A binder for this site on dephospho-CoA kinase from Ignicoccus had to satisfy a chemically mixed surface. Acidic and basic side chains lay among small hydrophobic patches, spread over several helices and loops, and any polar group covered by the binder would need compensation for the water it lost.

The target sequence was: MVKLIIVTTGLPGSGKGTFAKVAEQLKIPVIVMGDIVRSEVVRRGLDLTPENIRRVALQLREEEGSIAVAKRVAEKIRGLESCAVVIDGVRSLDEVEVFRKLGKVVIISIEAPFEVRLGRVLKRGRVDDVSEEELRKRDELEISLGIDKVMRNAEIVIENVSTLQDFVDKSKRLLSELLRTYCY

The starting design, a helical minibinder of 68 residues, was: GDEAEGLEAYQEKEEAYEEVLARKDLSNAEKIAEGRAIYRRAAADPRYAPYFDQPLRFLERLEAELRR

Backbone model:
Amino acid sequence: MVKLIIVTTGLPGSGKGTFAKVAEQLKIPVIVMGDIVRSEVVRRGLDLTPENIRRVALQLREEEGSIAVAKRVAEKIRGLESCAVVIDGVRSLDEVEVFRKLGKVVIISIEAPFEVRLGRVLKRGRVDDVSEEELRKRDELEISLGIDKVMRNAEIVIENVSTLQDFVDKSKRLLSELLRTYCY
Amino acid sequence: GDEAEGLEAYQEKEEAYEEVLARKDLSNAEKIAEGRAIYRRAAADPRYAPYFDQPLRFLERLEAELRR
């Protein structure tokens, strides 16, 4: 039965995916909000493309309200036998409030300055036209969806500005402390 | 260390699968099968196998949904 629900948030390139993998190494299950949408695309008989993923995400919200994906995640949480769970990809406080009805929610913001995030995006070995302008547009899109409000309501902030190993170590220490506080 | 290498390997395979998803010449079944092949090959290294458990389980569920 889940007691602790860890909601992660952060702008593109901040390291949310790495944090989620560290949680998995500690045997904390991770639920990815986007996976709910991908399953729905396939269930509807639609081609699994980025365009249809975006379209179905919007359709779910129009048909079932702003918490459509969060309600499906809540059902998955009720079926878990773990004490803790990480929810990756939460973009609104409305979704957070769904989870608060199920257990203790801790919002963790994973942050890095724009210039650090840009350096990471450029270093991925892509020769394509990723640019400062495209990352700014991605940031603006995420903010328009509500991520800035979730970040402002975070109880804990982790800076991801150094080495990958430093961030892994910080993440392990934080997750271990949360488990000790809420699961022991 | 091994943790950083494993995480980098996972990120590389995630990017490879995103490229598969973008292909217009593949069916959903082919996209899922290619993703499973990418992750299974990476998981053959026991040092990194646990990093691929979650995406493999997701693709198995997605394949089951496709068959309904």
């Amino acid at each position: 039965m889940v007691k602790l629900i860890i909601v992660t948030t952060g702008l593109p390139g901040s390291g949310k995916g790495t944090f989620a993998k560290v949680a998995e190494q500690l045997k904390i299950p991770v639920i990815v909000m986007g996976d709910i949408v991908r399953s729905e695309v396939v269930r509807r008989g639609l081609d699994l493309t980025p365009e249809n993923i975006r379209r179905v995400a919007l359709q779910l919200r129009e048909e079932e309200g702003s918490i459509a994906v969060a309600k499906r995640v809540a059902e998955k949480i009720r079926g878990l036998e773990s004490c803790a769970v990480v929810i990756d990809g939460v973009r609104s406080l409305d979704e957070v409030e769904v989870f608060r009805k199920l257990g203790k929610v801790v919002i963790i913001s994973i942050e890095a300055p724009f210039e650090v995030r840009l350096g990471r995006v450029l270093k991925r070995g892509r020769v394509d036209d990723v640019s400062e302008e495209e990352l700014r547009k991605r940031d603006e899109l995420e903010i328009s969806l509500g991520i800035d409000k979730v970040m402002r309501n975070a109880e804990i902030v982790i800076e991801n500005v150094s080495t990958l190993q430093d961030f892994v170590d910080k993440s392990k220490r934080l997750l271990s402390e949360l488990l000790r506080t809420y699961c022991y | 260390g091994d943790e950083a290498e494993g995480l980098e390997a996972y990120q590389e395979k995630e990017e490879a699968y995103e490229e598969v998803l973008a292909r217009k010449d593949l069916s959903n079944a082919e996209k899922i099968a290619e993703g499973r092949a990418i992750y299974r090959r990476a998981a053959a290294d026991p040092r990194y196998a646990p990093y691929f458990d979650q995406p493999l389980r997701f693709l198995e569920r997605l394949e089951a949904e496709l068959r309904r």

Every structure and outcome here was computed, and none rests on a binding measurement. Each step mutated the best binder so far, called the parent, and was compared with it.

Step 1, F58→I/L66→V, brought a large predicted loss. In the parent's third helix, F58 lay against target D35 and R38, and L66 against target V42. The variant could not be placed reliably on the target. Both replacements were smaller and β-branched, which may have cost reach and helix stability, but their effects could not be separated.

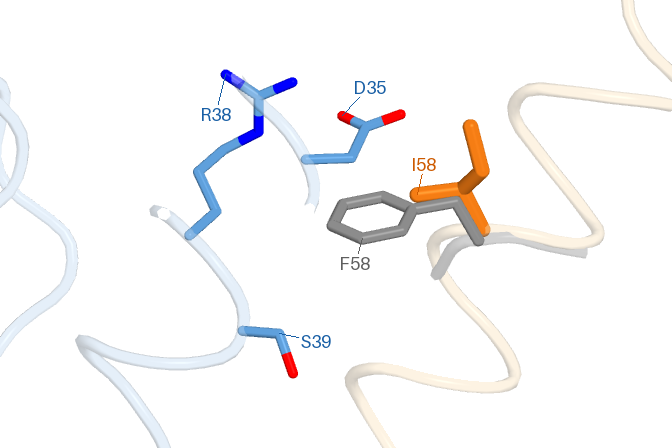
F58→I near target D35, R38 and S39, with the old side chain in gray, the new one in orange and target residues in blue. Dashes in these pictures mark polar contacts in a single prediction; the description keeps to bonds found in a majority of the models.

Step 2 made A4→I in the first helix, for a large predicted gain. Alanine had reached only target L164, whereas isoleucine also met Q165 and V168. Fuller coverage of this largely nonpolar patch probably outweighed the loss of a hydrogen bond from binder E3 to target Q165. This variant became the parent.

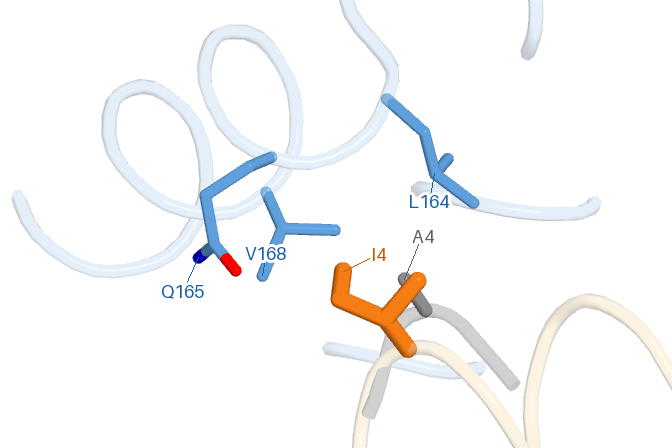
A4→I beside target L164, Q165 and V168.

Step 3, P55→G/F58→K, left the prediction essentially unchanged. Proline had only grazed target K21, and glycine found no lasting partner. Lysine formed a salt bridge with target D35 but gave up the ring's contact with R38, while binder L7 slipped off target T18. These changes may have cancelled, and the parent was kept.

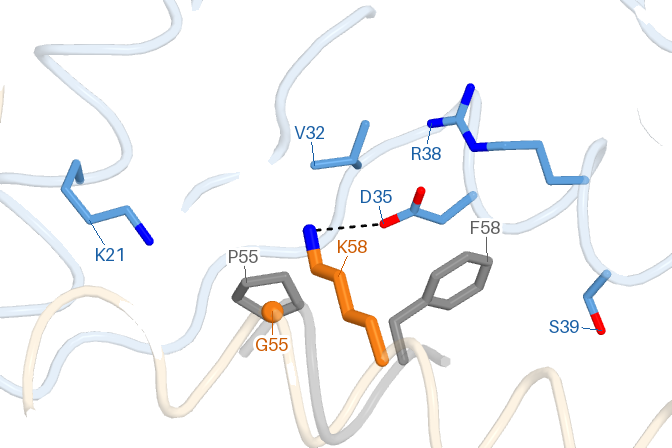
P55→G/F58→K with target K21, D35, R38 and S39.

In step 4, E8→R/F58→Q produced a predicted gain. Arginine in the first helix rested on target L164, as glutamate had. Glutamine stayed against target D35 but left R38, and binder L62 shifted from target V42 onto R38. An amide may have suited these charged surroundings better than a phenyl ring, although neither mutation was tested alone. Both were carried forward.

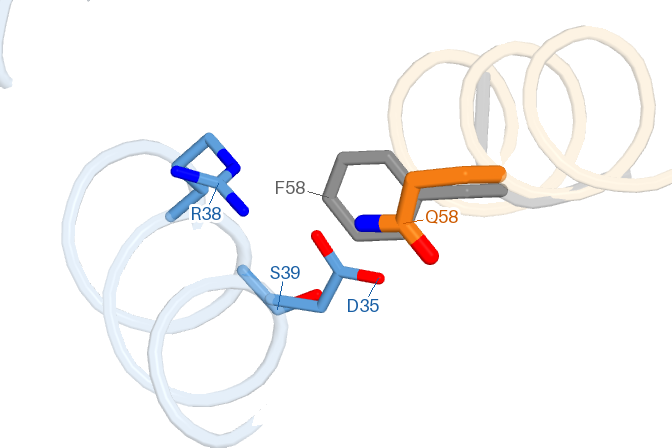
F58→Q near target D35, R38 and S39.

Step 5 tried E65→Y near the end of the third helix and gave a predicted loss. Glutamate had lain against target V42 and R43. Tyrosine traded V42 for S39 and hydrogen-bonded to R43. Binder Q58 also gained a hydrogen bond to target S39, while binder L62 moved from target R38 back to V42. The added bonds apparently did not repay that rearrangement or the removal of a negative charge beside an arginine.

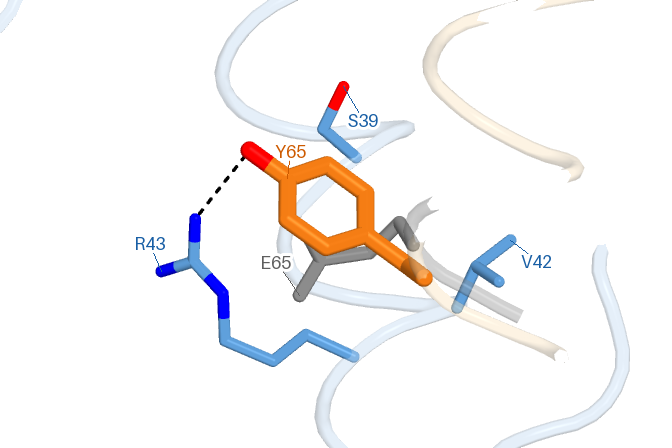
E65→Y with target S39, V42 and R43.

Step 6, L7→R, caused a large predicted loss. Leucine in the first helix had nestled against target T18 and K21, and the variant had no dependable bound arrangement. A likely cause was the replacement of nonpolar packing with a positive charge next to the target's lysine.

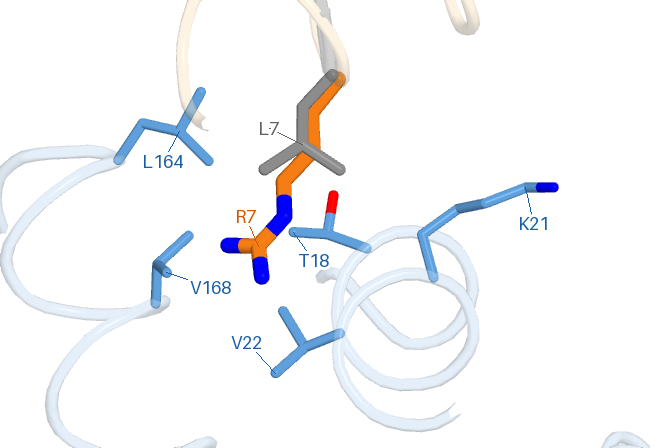
L7→R laid onto the parent's pose, among target T18, K21, V22, L164 and V168.

Step 7 combined I4→A/L62→A, and the predicted loss was large. In the parent, I4 touched target L164 and Q165, and L62 touched target R38 and S39. With both cut to methyl groups, the binder's position became uncertain. Reversing step 2 probably contributed, so the cost of alanine at position 62 remained unknown.

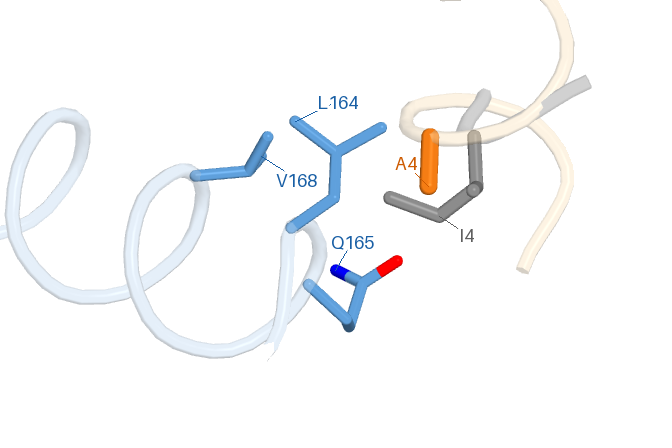
I4→A beside target L164, Q165 and V168.

At step 8, Q58→L/E65→K led to a large predicted loss. Leucine still touched target D35, but lysine left target V42 and R43 for S39. Binder Q54 lost its hydrogen bond to target D35, and binder L62 its contact with target R38. Repulsion between the lysine and the target's arginines was plausible, as was a penalty for covering an aspartate with hydrocarbon.

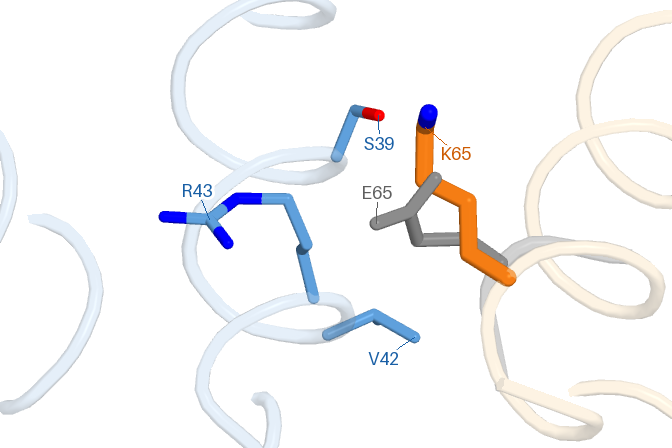
E65→K near target S39, V42 and R43.

Step 9, Q54→L/Q58→M, also ended in a large predicted loss. Both third-helix positions kept their packing partners, target E24 and D35 respectively, but leucine could not replace the hydrogen bond from binder Q54 to target D35. Removing both amides probably left these carboxylates partly shielded from water with little in return.

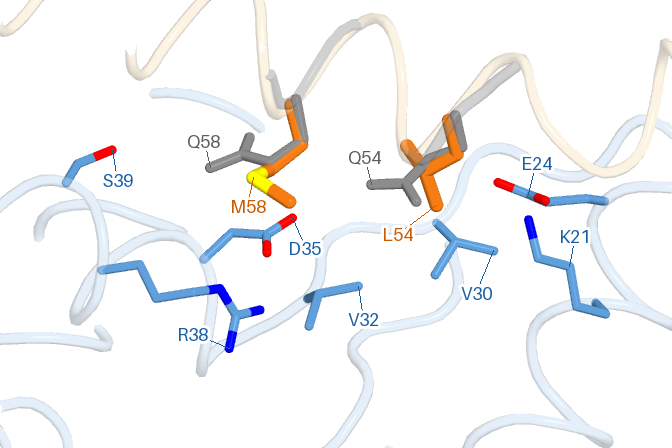
Q54→L/Q58→M with target K21, E24, D35 and R38.

Step 10 introduced E19→N/A22→Y late in the first helix and yielded a predicted gain. Glutamate had held no consistent contact, whereas asparagine hydrogen-bonded to the backbone of target G125 and leaned on V127. Tyrosine settled against target P50, which alanine had scarcely reached. Aromatic rings pack well on proline, and amides pair well with exposed loop backbone, so either mutation could have helped. The pair entered the parent.

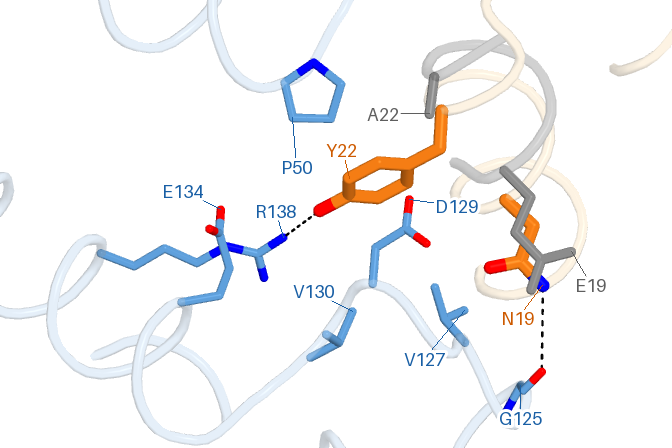
E19→N/A22→Y with target P50, G125 and V127.

For step 11, Y51→F/E65→K, the result was a large predicted loss. Phenylalanine in the third helix preserved both the backbone hydrogen bond to target K21 and the packing on Q25. Lysine again abandoned target V42 and R43 for S39. The resemblance to step 8 cast suspicion on the charge reversal, without clearing the removal of the tyrosine hydroxyl.

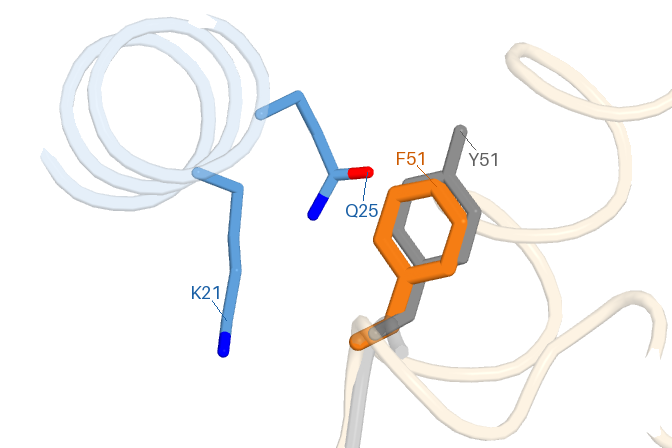
Y51→F beside target K21 and Q25.

Step 12 made the single mutation L62→V, at a large predicted loss. Leucine had lain across target R38 and S39, while valine touched V42 instead. Hydrophobicity alone therefore seemed insufficient. Leucine's greater reach, and perhaps its stronger preference for a helix, could explain the difference.

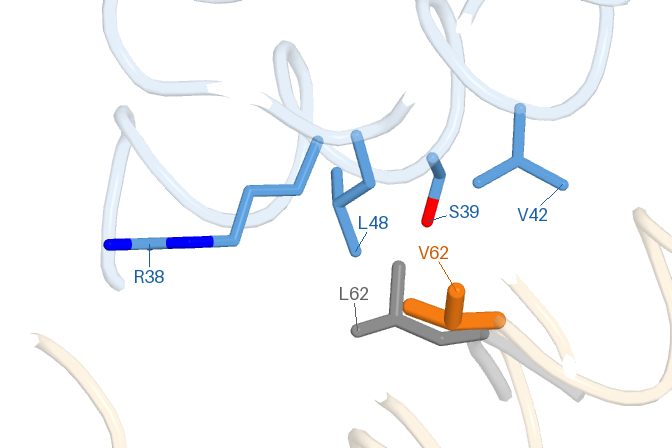
L62→V among target R38, S39, V42 and L48.

Step 13, N28→S/L62→R, returned a large predicted loss. From the binder's second helix, N28 had hydrogen-bonded to the backbone of target L46 and L48 and fitted against D47 and L48. No trustworthy complex emerged for the variant. Serine may have been too short to bridge that loop, and arginine at position 62 may have been repelled by target R38.

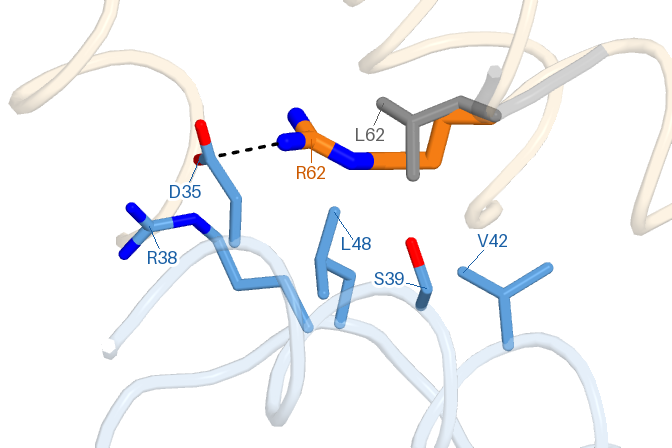
L62→R near target D35, R38, S39 and V42.

In step 14, E65→A gave a predicted loss. Alanine retained contact with target V42 but no longer reached R43. Together with the tyrosine and lysine variants, this suggested that glutamate was useful both for spanning the two residues and for bringing negative charge near the arginine.

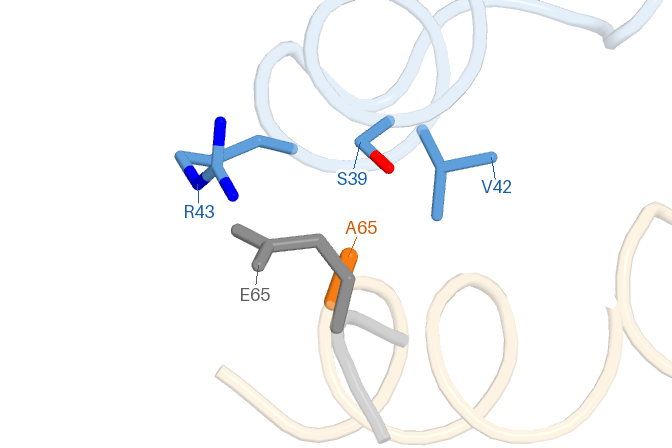
E65→A with target S39, V42 and R43.

Step 15 paired Y10→D/N28→R and incurred a large predicted loss. Binder Y10 had rested on target K21, and N28 had held the target loop from L46 to L48. The new complex was too uncertain for its contacts to be read. Aspartate offered the lysine an opposite charge but no broad packing face, and arginine was perhaps too long for the loop. Either could have been responsible.

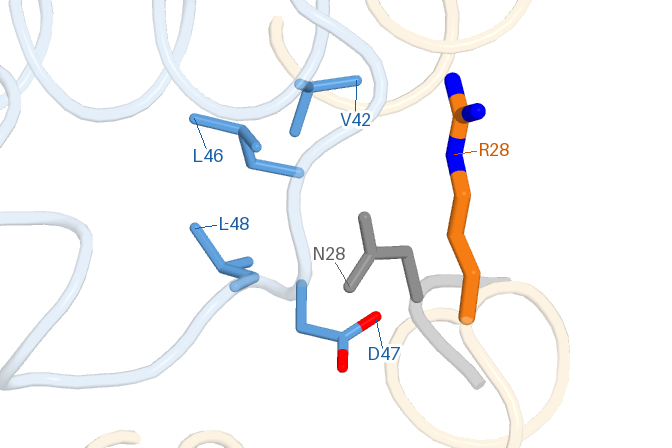
N28→R laid onto the parent's pose, near target V42, L46, D47 and L48.

Step 16, L7→Q/L66→Q, came out as a large predicted loss. Position 7 exchanged its contact with target K21 for packing on T18 and a hydrogen bond to that residue's backbone. Position 66 nearly lost hold of target V42. The new bond seemingly could not make up for the nonpolar packing surrendered at one or both positions.

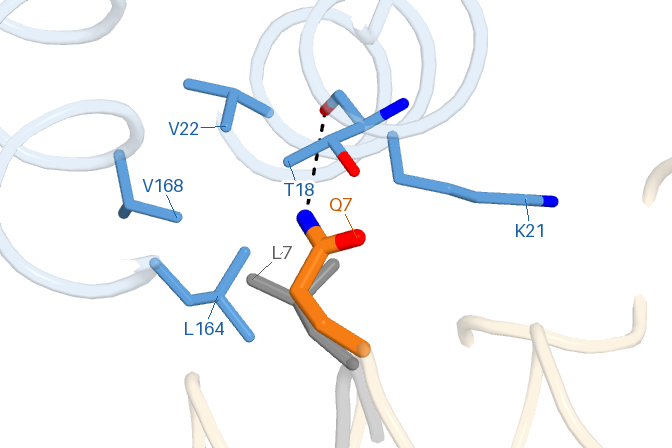
L7→Q among target T18, K21, V22, L164 and V168.

With Y51→H, step 17 registered a predicted loss. Histidine kept the backbone hydrogen bond to target K21 and still lay against Q25, so the contacts did not explain the result.

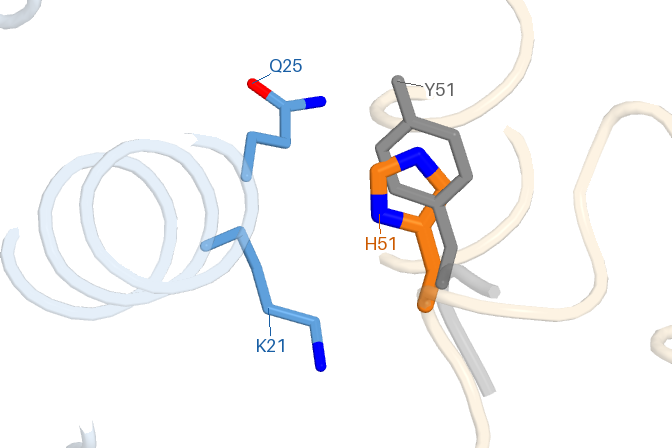
Y51→H beside target K21 and Q25.

Step 18, I4→V/R61→Q, made no appreciable predicted difference. Valine held target L164 and Q165 but lost V168, which binder E3 picked up. Glutamine removed a positive charge near target K76 and made no persistent contact of its own. The mutations may each have been neutral or may have offset one another, and the parent was retained.

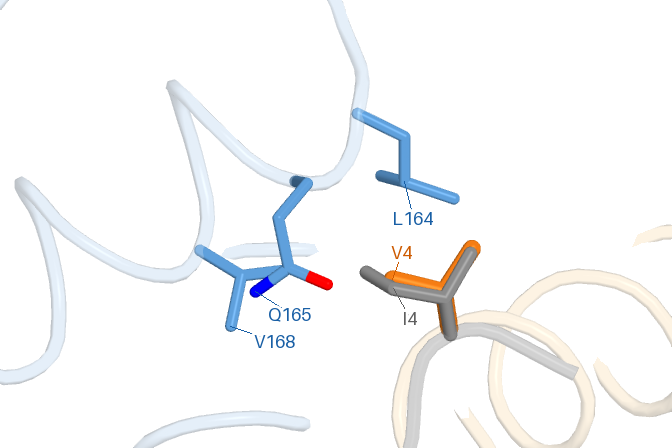
I4→V beside target L164, Q165 and V168.

The best design was the one from step 10, carrying A4→I/E8→R/E19→N/A22→Y/F58→Q. It showed a large predicted gain over the start, and its interface was modelled with confidence.

Its sequence was: GDEIEGLRAYQEKEEAYENVLYRKDLSNAEKIAEGRAIYRRAAADPRYAPYFDQPLRQLERLEAELRR

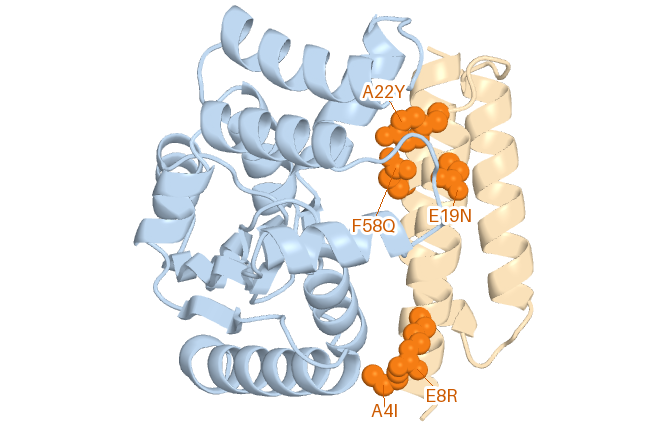
The whole final complex, with the target in pale blue, the binder in pale orange and the side chains that differ from the start as orange spheres.

On the binder's first helix, the predictions favored a branched hydrophobic residue at position 4 to cover target L164, Q165 and V168, the only gain traced to a single mutation. They also favored leucine at 7 against target K21 and, as a pair, asparagine at 19 and tyrosine at 22 for the target loops bearing G125 and P50. Binder Y10 on target K21 and binder N28 on the backbone of target L46 and L48 looked worth keeping, though neither was changed alone.

On the third helix, they favored tyrosine at 51 against target Q25, leucine at 62 across target R38 and S39, and glutamate at 65 beside target V42 and R43. Paired mutations gave less direct support to glutamines at 54 and 58 around target D35, and to leucine at 66 on target V42. The changes to avoid were shortening the leucines or making them polar, placing positive charge beside target K21, R38 or R43, and replacing the amides near target D35 with nonpolar side chains. New hydrogen bonds did not bring a predicted gain when they came at the expense of existing packing.